# Reading an antibody interface, substitution by substitution

The starting design is an antibody Fv set against a winged helix-turn-helix domain-containing protein from Bacteroidales. Every structure and binding effect described here is computed, and none has been measured.

Target sequence: MDFRTERIRYKYMRNVIYLFKIKKMIEKIGTNAGKVWTLLDEAGTQNVKDLKKSSKLTDKDLYAALGWLAREGKVALVEDGKELFVSLI

Starting design: VH: EVQLVESGGDLVKPGGSLKLSCAASGFKRKNNPMSWVRQTPDKRLEWVATIFSGGGSTYYPDTVKGRFTISRDNAKNTLYLQMSSLKSEDTAMYYCTRPDDAKKILFSGLAYWGQGTSVTVSS VL: NIMMTQSPSSLAVSAGEKVTMNCKSSQSLLQAQLGKNVLAWYQQKPGQSPKLLIYWASTRASGVPDRFTGSGSGTDFTLTISSVQTEDLAVYYCHQQRYPPTLTFGGGTKLEIK

A model of the two together, with the target as the first chain:
Amino acid sequence: MDFRTERIRYKYMRNVIYLFKIKKMIEKIGTNAGKVWTLLDEAGTQNVKDLKKSSKLTDKDLYAALGWLAREGKVALVEDGKELFVSLI
Amino acid sequence: EVQLVESGGDLVKPGGSLKLSCAASGFKRKNNPMSWVRQTPDKRLEWVATIFSGGGSTYYPDTVKGRFTISRDNAKNTLYLQMSSLKSEDTAMYYCTRPDDAKKILFSGLAYWGQGTSVTVSS
Amino acid sequence: NIMMTQSPSSLAVSAGEKVTMNCKSSQSLLQAQLGKNVLAWYQQKPGQSPKLLIYWASTRASGVPDRFTGSGSGTDFTLTISSVQTEDLAVYYCHQQRYPPTLTFGGGTKLEIK
């Protein structure tokens, strides 16, 4: 009886921790997307390397933010050779 | 009220150097990309250099890469083109140009052009 | 590298006539996320700087008369002047910005009024 109750409590706590981690990850991407949008609004069209420098984001976080903005229809992405350019639409 | 004014064009000998300036005024957005485009005596338009926002990345066609340097001073609202190792083929009217303030949208064309400054490279 | 080819190189028409000139690119200028072809047209009158007429292939810039119409998509584009005026004497250039940082201009079409 006691170990059954303990296992139910453990499963509940693990599920709460997992959902909290997912919520924080989604919030981080949304926050970074807002930051990236503001930088594009201030500076206009720029390549992703310059945007990375100004945002101080990792590659992973920057591309997640750009993916968020692209899904919202807020950015145009244009590739020319090895360069990727970003502008608001 | 918006204005682009180029200066510094001159007659120079091959191998010489020259620095062009473009004073920008009346623009709400100071961070838009800016470009130099030249018009050769046969009336062809040729891209020469682009500088992206805030003194960011610079780009050149192979015809001038290594010889020309674009720069900007955002505090003075001034664009520069430093030219060195000048050749007769660099003879042209040099225009400073940029996109419109009113649109944040990439690729809306070059809405503003100065009157140009003339560069002649001749012996 | 992207090539921009304009035709004809020159033409002459009488005032009031319809004029059509063409611009062809070696690659598609469609930007799918924007839903626009990234092609601009410029007018350069004698002794003047180029002036933006059309951007996104078919959008008139501010102050450009309705007689100027841009059309086409992909690689084939057309500038049409429905009723040419004497002040339309100019060289007309097409220009791509689809592939930054490169800016590529066509060779121009000189329009003369008989």

Binder residues carry H: or L: for the heavy or light chain, and target residues have no prefix. Numbering runs sequentially along each chain, not by an antibody scheme.

In CDR-H1, H:Arg29 forms a salt bridge with Asp41. In CDR-H2, H:Ser57 hydrogen-bonds to Asn47 and Asp50, while H:Phe52 and H:Tyr59 rest on Phe85. CDR-H3 covers Thr45, Val78 and Ser87, and the light chain lies along the strands at Ala76, Val78 and Phe85. Each trial modifies the baseline, the best design so far.

## Trial 1

Q: What do H:F107T in CDR-H3 and L:R98P with L:P100I in CDR-L3 do?

A: Predicted binding is essentially unchanged, so the baseline stays. H:Thr107 loses the phenyl ring's contact with Val78, and L:Pro98 lacks even the arginine's faint touch there. L:Ile100 leaves Val78 and Phe85 for Asp80. L:Tyr99 takes up contact with Val78, which may compensate by keeping that hydrophobic side chain covered.

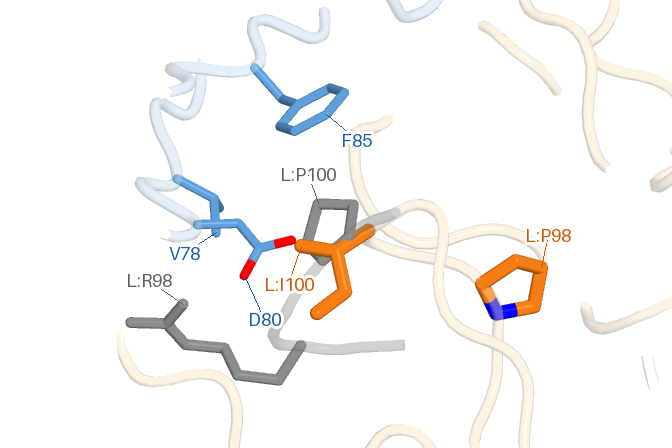
L:P100I and L:R98P near Val78, Asp80 and Phe85, with old side chains gray, new ones orange and target residues blue. In every panel, a dashed line is a polar contact in that particular model; the text goes by what most predictions agree on, which may be fewer bonds.

## Trial 2

Q: How does H:I105N in CDR-H3 fare alongside L:Y99W and L:P101L?

A: The modelled interaction gets stronger, and all three substitutions enter the baseline. L:Trp99 lies against Asp80, which tyrosine only grazed. L:Leu101 keeps the Phe85 contact, adds Asp80 and Glu83, and hydrogen-bonds to Asp80 through its backbone. Unlike proline, leucine has a backbone NH to donate, a plausible source of gain, though no substitution is isolated. H:Asn105, like the isoleucine, only skims the target.

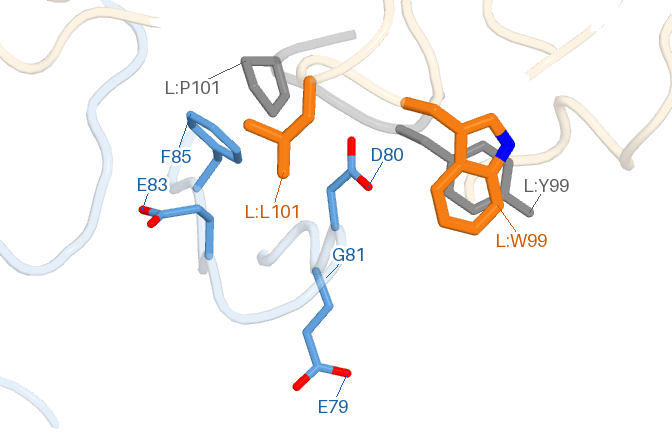
L:P101L and L:Y99W beside Asp80, Glu83 and Phe85.

## Trial 3

Q: What happens with H:N32D in CDR-H1, H:L106M in CDR-H3 and L:R98E?

A: The set is predicted to be damaging and is dropped. H:Met106 still meets Thr45 but loses the backbone hydrogen bond to it. H:Asp32 stays loosely near Glu42, and L:Glu98 gives up arginine's light contact with Val78 and Glu79. Added negative charge near acidic target residues may be part of the cost.

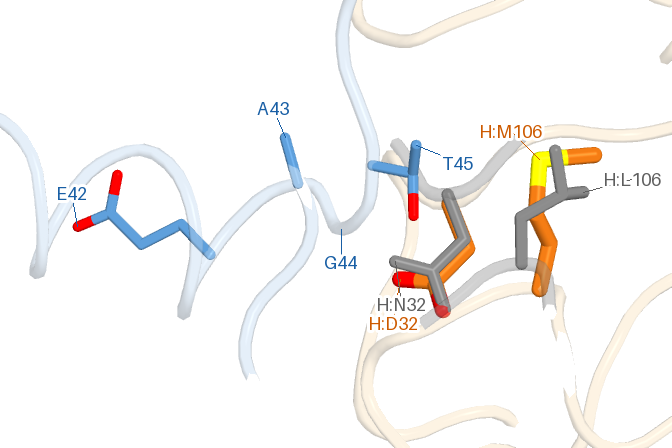
H:L106M and H:N32D with Glu42, Ala43, Gly44 and Thr45.

## Trial 4

Q: What does H:L106N do by itself?

A: It is superior by the score and joins the baseline. Asparagine keeps leucine's contact with Thr45, though not its backbone hydrogen bond. H:Phe107 gains Ala76, while L:Gln31 and L:Gln33 lose strand contacts. A polar amide may suit this threonine-bearing loop, but the contacts do not clearly explain the gain.

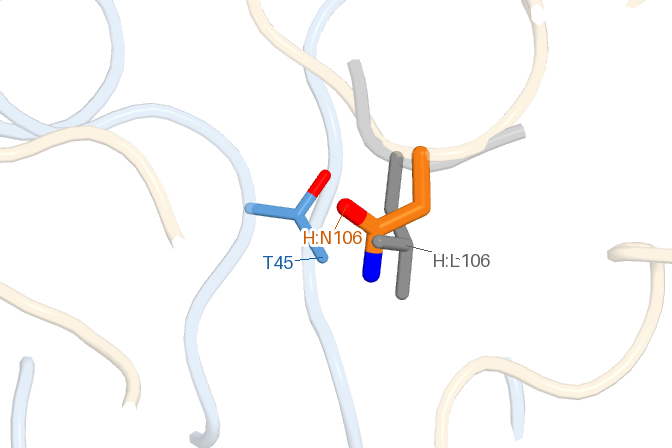
H:L106N next to Thr45.

## Trial 5

Q: And H:P33G in CDR-H1, paired with H:N106R?

A: Predicted binding is reduced, so neither is kept. The long arginine rests on Ser87 instead of Thr45, and H:Phe107 loses Ala76. Glycine also gives up proline's faint touch on Thr45 and may loosen CDR-H1. Either change could be responsible.

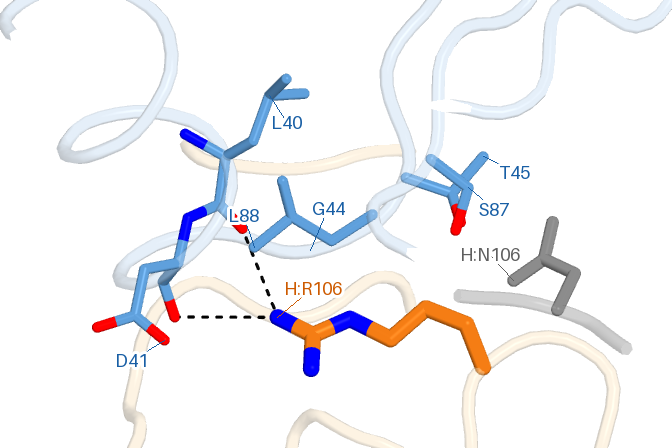
H:N106R near Thr45, Ser87 and Leu88, with the old binder laid onto the new pose.

## Trial 6

Q: What follows from H:F52H, an exchange of rings in CDR-H2?

A: The modelled interaction weakens, and phenylalanine stays. Its ring lies against both Thr45 and Phe85, whereas histidine leaves them for Gln46. Since this is the only substitution, the spot appears to prefer a larger, nonpolar ring.

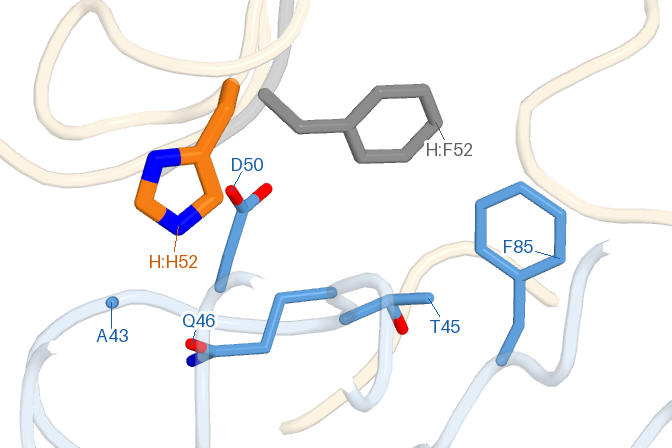
H:F52H among Thr45, Gln46 and Phe85.

## Trial 7

Q: What is the effect of H:N105L with L:P100R?

A: The pair is far inferior by the score and is discarded. In the baseline, H:Asn105 now hydrogen-bonds to the Leu88 backbone, which a leucine side chain cannot do. L:Arg100 gains a backbone hydrogen bond to Asp80 but loses Val78, and H:Phe107 leaves Ala76 and Ser87. A new salt bridge from H:Lys103 to Asp41 evidently does not make up the difference.

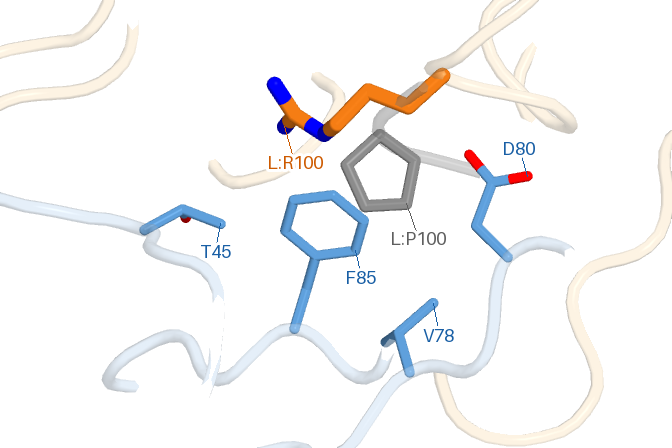
L:P100R with Val78, Asp80 and Phe85.

## Trial 8

Q: How do H:S57I and H:Y59F in CDR-H2 combine with L:L101M?

A: They are predicted to be severely damaging, and the baseline stands. The variant cannot be placed reliably on the target, so its contacts are unknown. In the baseline, H:Ser57 hydrogen-bonds to Asn47 and Asp50, H:Tyr59 to Asn47 and Glu83, and L:Leu101 to Asp80. Removing both heavy-chain hydroxyls plausibly dismantles a polar network, though methionine may contribute.

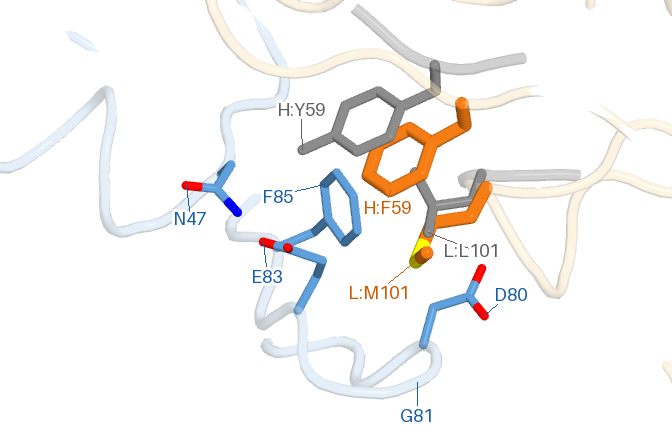
L:L101M and H:Y59F near Asn47, Asp80, Glu83 and Phe85.

## Trial 9

Q: What comes of H:N106S and H:F107Y, neighbours in CDR-H3?

A: Predicted binding falls, and both are set aside. Serine replaces asparagine's packing against Thr45 with hydrogen bonds, while tyrosine keeps Ser87 but loses Ala76. The lost packing may outweigh the new bonds, which must compete with water.

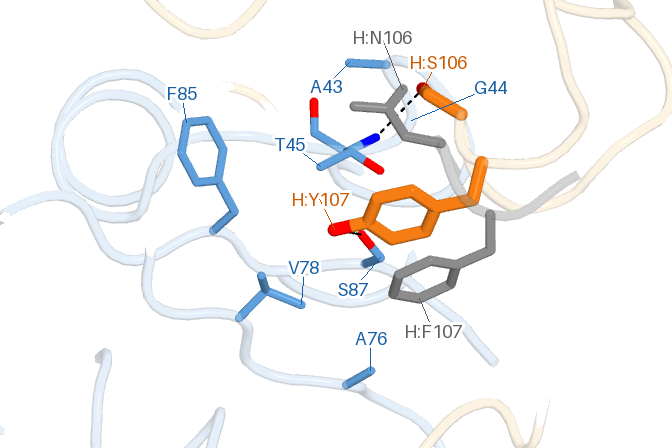
H:F107Y and H:N106S with Thr45, Ala76 and Ser87.

## Trial 10

Q: How does the design respond to H:N105V with L:P100G?

A: The modelled interaction gets much weaker, and the baseline is retained. Valine cannot make asparagine's bond to Leu88. Glycine hydrogen-bonds to Asp80 through its backbone but loses proline's packing against Val78, Asp80 and Phe85. The binder shifts, separating H:Tyr59 from Phe85 and breaking the H:Ser57 bond to Asn47. As in trial 7, both positions change together, so their effects cannot be separated.

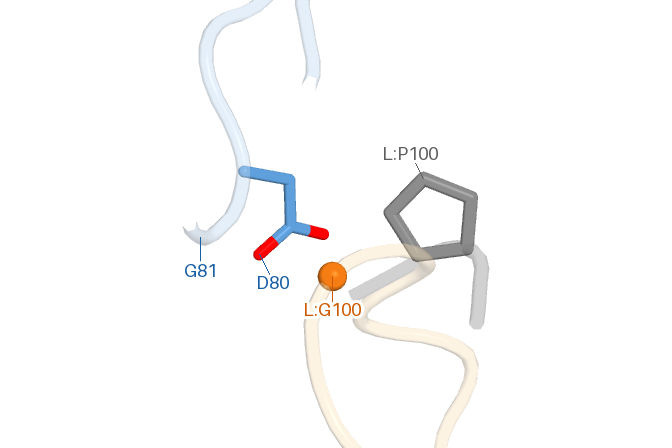
L:P100G by Asp80 and Gly81, with the old binder laid onto the new pose.

## Trial 11

Q: What about two arginines, H:N32R in CDR-H1 and H:K104R in CDR-H3?

A: They are predicted to be advantageous, and both are carried forward. H:Asn32 hydrogen-bonded to the Gly44 backbone, whereas H:Arg32 reaches the backbones of Asp41 and Glu42 and lies over Ala43 and Gly44. Positive charge should suit this acidic helix end and its exposed carbonyls. H:Arg104 keeps lysine's contact with Leu88 and adds a bond to the Ile89 backbone.

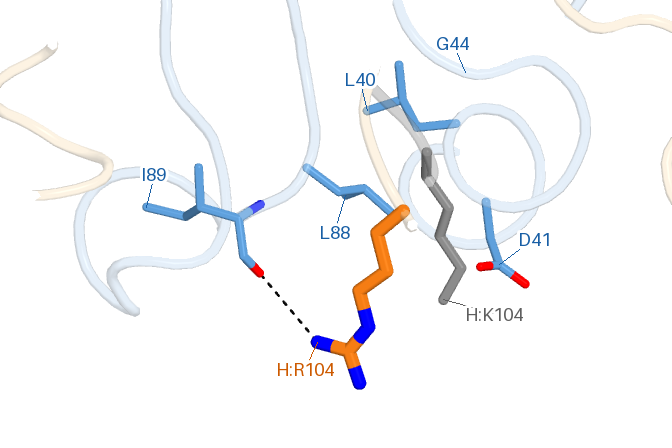
H:K104R with Asp41, Leu88 and Ile89.

## Trial 12

Q: What results from H:S53G and H:G55V in CDR-H2?

A: Predicted binding improves, making this the new baseline. H:Val55 rests against Asp50 and Lys53, where glycine made no lasting contact. Covering the carbon-rich parts of these helix side chains may explain the gain. H:Gly53, like the baseline's serine, only brushes the target, and might give the loop room to adjust. H:Arg104 also trades its Ile89 bond for a salt bridge with Asp41.

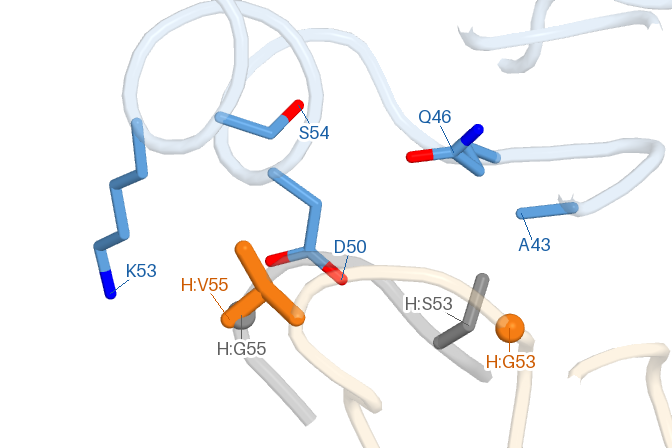
H:S53G and H:G55V near Ala43, Gln46, Asp50 and Lys53.

## Trial 13

Q: What if H:R104K alone restores the lysine?

A: It is predicted to be tolerated, with no clear change, so arginine remains. Lysine keeps the Leu88 contact but loses the Asp41 salt bridge, while H:Arg29 and H:Arg32 gain packing nearby. The bridge therefore seems dispensable, hinting that H:Arg32 mattered more in trial 11.

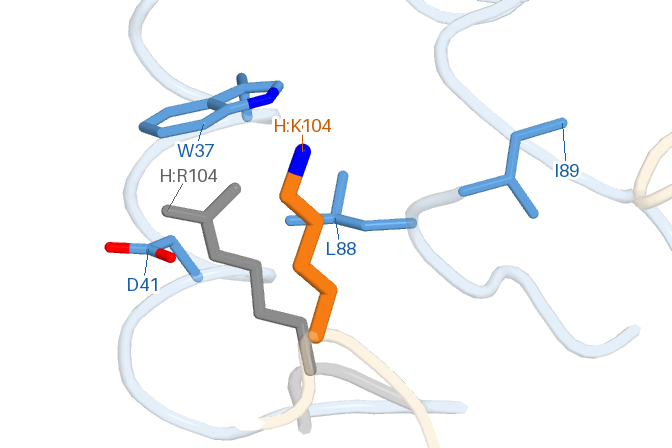
H:R104K with Asp41, Leu88 and Ile89.

## Trial 14

Q: How does H:F107Y do when its partner is H:N106H?

A: The variant is about level by the score and is not adopted. Histidine both lies against Thr45 and hydrogen-bonds to it, replacing asparagine's backbone bond. Tyrosine only grazes Ala76 and Ser87, where phenylalanine sat closely. Histidine's fuller contact may offset that loss, although the baseline has changed since trial 9 tested the same tyrosine.

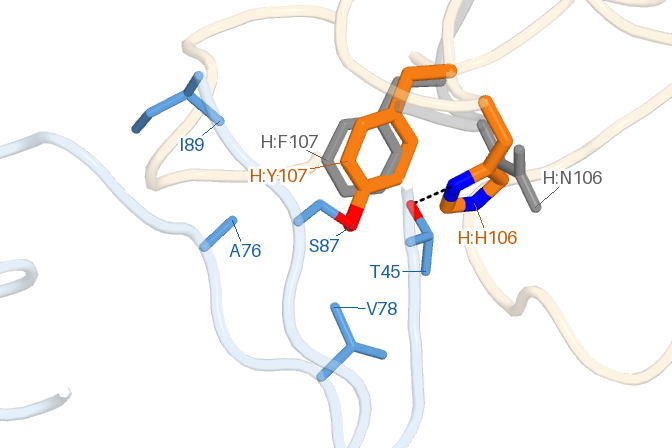
H:F107Y and H:N106H with Thr45, Ala76 and Ser87.

## Trial 15

Q: Where do H:G53R and H:Y59H take CDR-H2?

A: Predicted binding is sharply reduced, and neither is kept. Histidine loses tyrosine's bond to Asn47 and scarcely reaches Glu83 or Phe85. Arginine forms no firm contact despite nearby Asp50, and H:Val55 loses Lys53. A ring too short at H:59 and crowding at H:53 are both plausible causes.

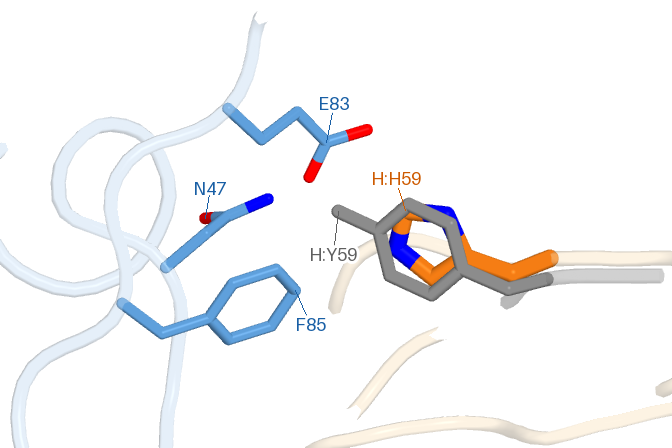
H:Y59H with Asn47, Glu83 and Phe85.

## Trial 16

Q: What do H:F52L, H:S57Y and L:L101F do together?

A: The combination is far inferior by the score, leaving the baseline in place. H:Leu52 keeps Phe85 but trades Thr45 for Gln46. H:Tyr57 leans on Asn47 without serine's hydrogen bonds to Asn47 and Asp50, so a hydroxyl on a bulky ring appears to be a poor replacement. L:Phe101 meets Thr45 and Phe85 but abandons Asp80. Any of these losses may contribute.

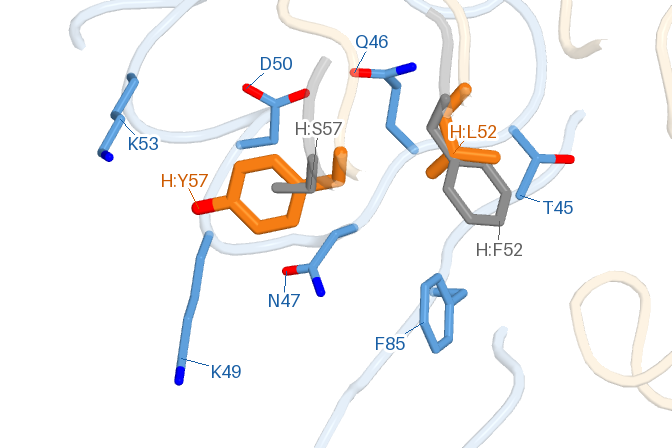
H:S57Y and H:F52L near Thr45, Gln46, Asn47, Asp50 and Phe85.

## What this target wants

The best design is the one from trial 12, far superior to the start by the score and with a confidently predicted interface. It carries H:N32R, H:S53G, H:G55V, H:K104R, H:I105N, H:L106N, L:Y99W and L:P101L.

Final design: VH: EVQLVESGGDLVKPGGSLKLSCAASGFKRKNRPMSWVRQTPDKRLEWVATIFGGVGSTYYPDTVKGRFTISRDNAKNTLYLQMSSLKSEDTAMYYCTRPDDAKRNNFSGLAYWGQGTSVTVSS VL: NIMMTQSPSSLAVSAGEKVTMNCKSSQSLLQAQLGKNVLAWYQQKPGQSPKLLIYWASTRASGVPDRFTGSGSGTDFTLTISSVQTEDLAVYYCHQQRWPLTLTFGGGTKLEIK

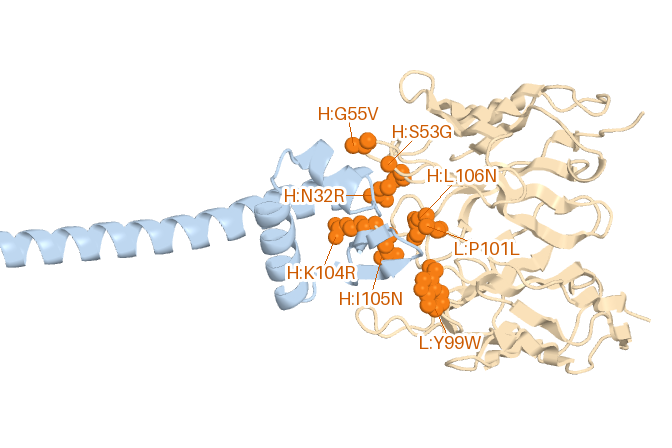
The final complex, with the target pale blue, the binder pale orange and side chains that differ from the start as orange spheres.

The predictions favor nonpolar cover for Phe85, supplied by H:Phe52, H:Tyr59, L:Pro100 and L:Leu101. Beside it, they favor hydrogen bonds from the small H:Ser57 to Asn47 and Asp50, and from H:Tyr59 to Asn47. Asp80 is served by L:Trp99 packing and the L:Leu101 backbone.

At the Asp41 helix end, the favored design places arginines at H:29 and H:32, while either arginine or lysine works at H:104. It puts a compact valine at H:55 against Asp50 and Lys53, with glycine at H:53. In CDR-H3, H:Asn105 bonds to the Leu88 backbone, asparagine is preferred to leucine at H:106 by Thr45, and H:Phe107 covers Ala76 and Ser87.

The predictions argue against histidine at H:52. With less certainty, because these substitutions came in groups, they also disfavor bulk at H:53 or H:57, replacing H:Tyr59, hydrophobic residues at H:105 paired with loss of L:Pro100, and added negative charge facing the target's acidic residues.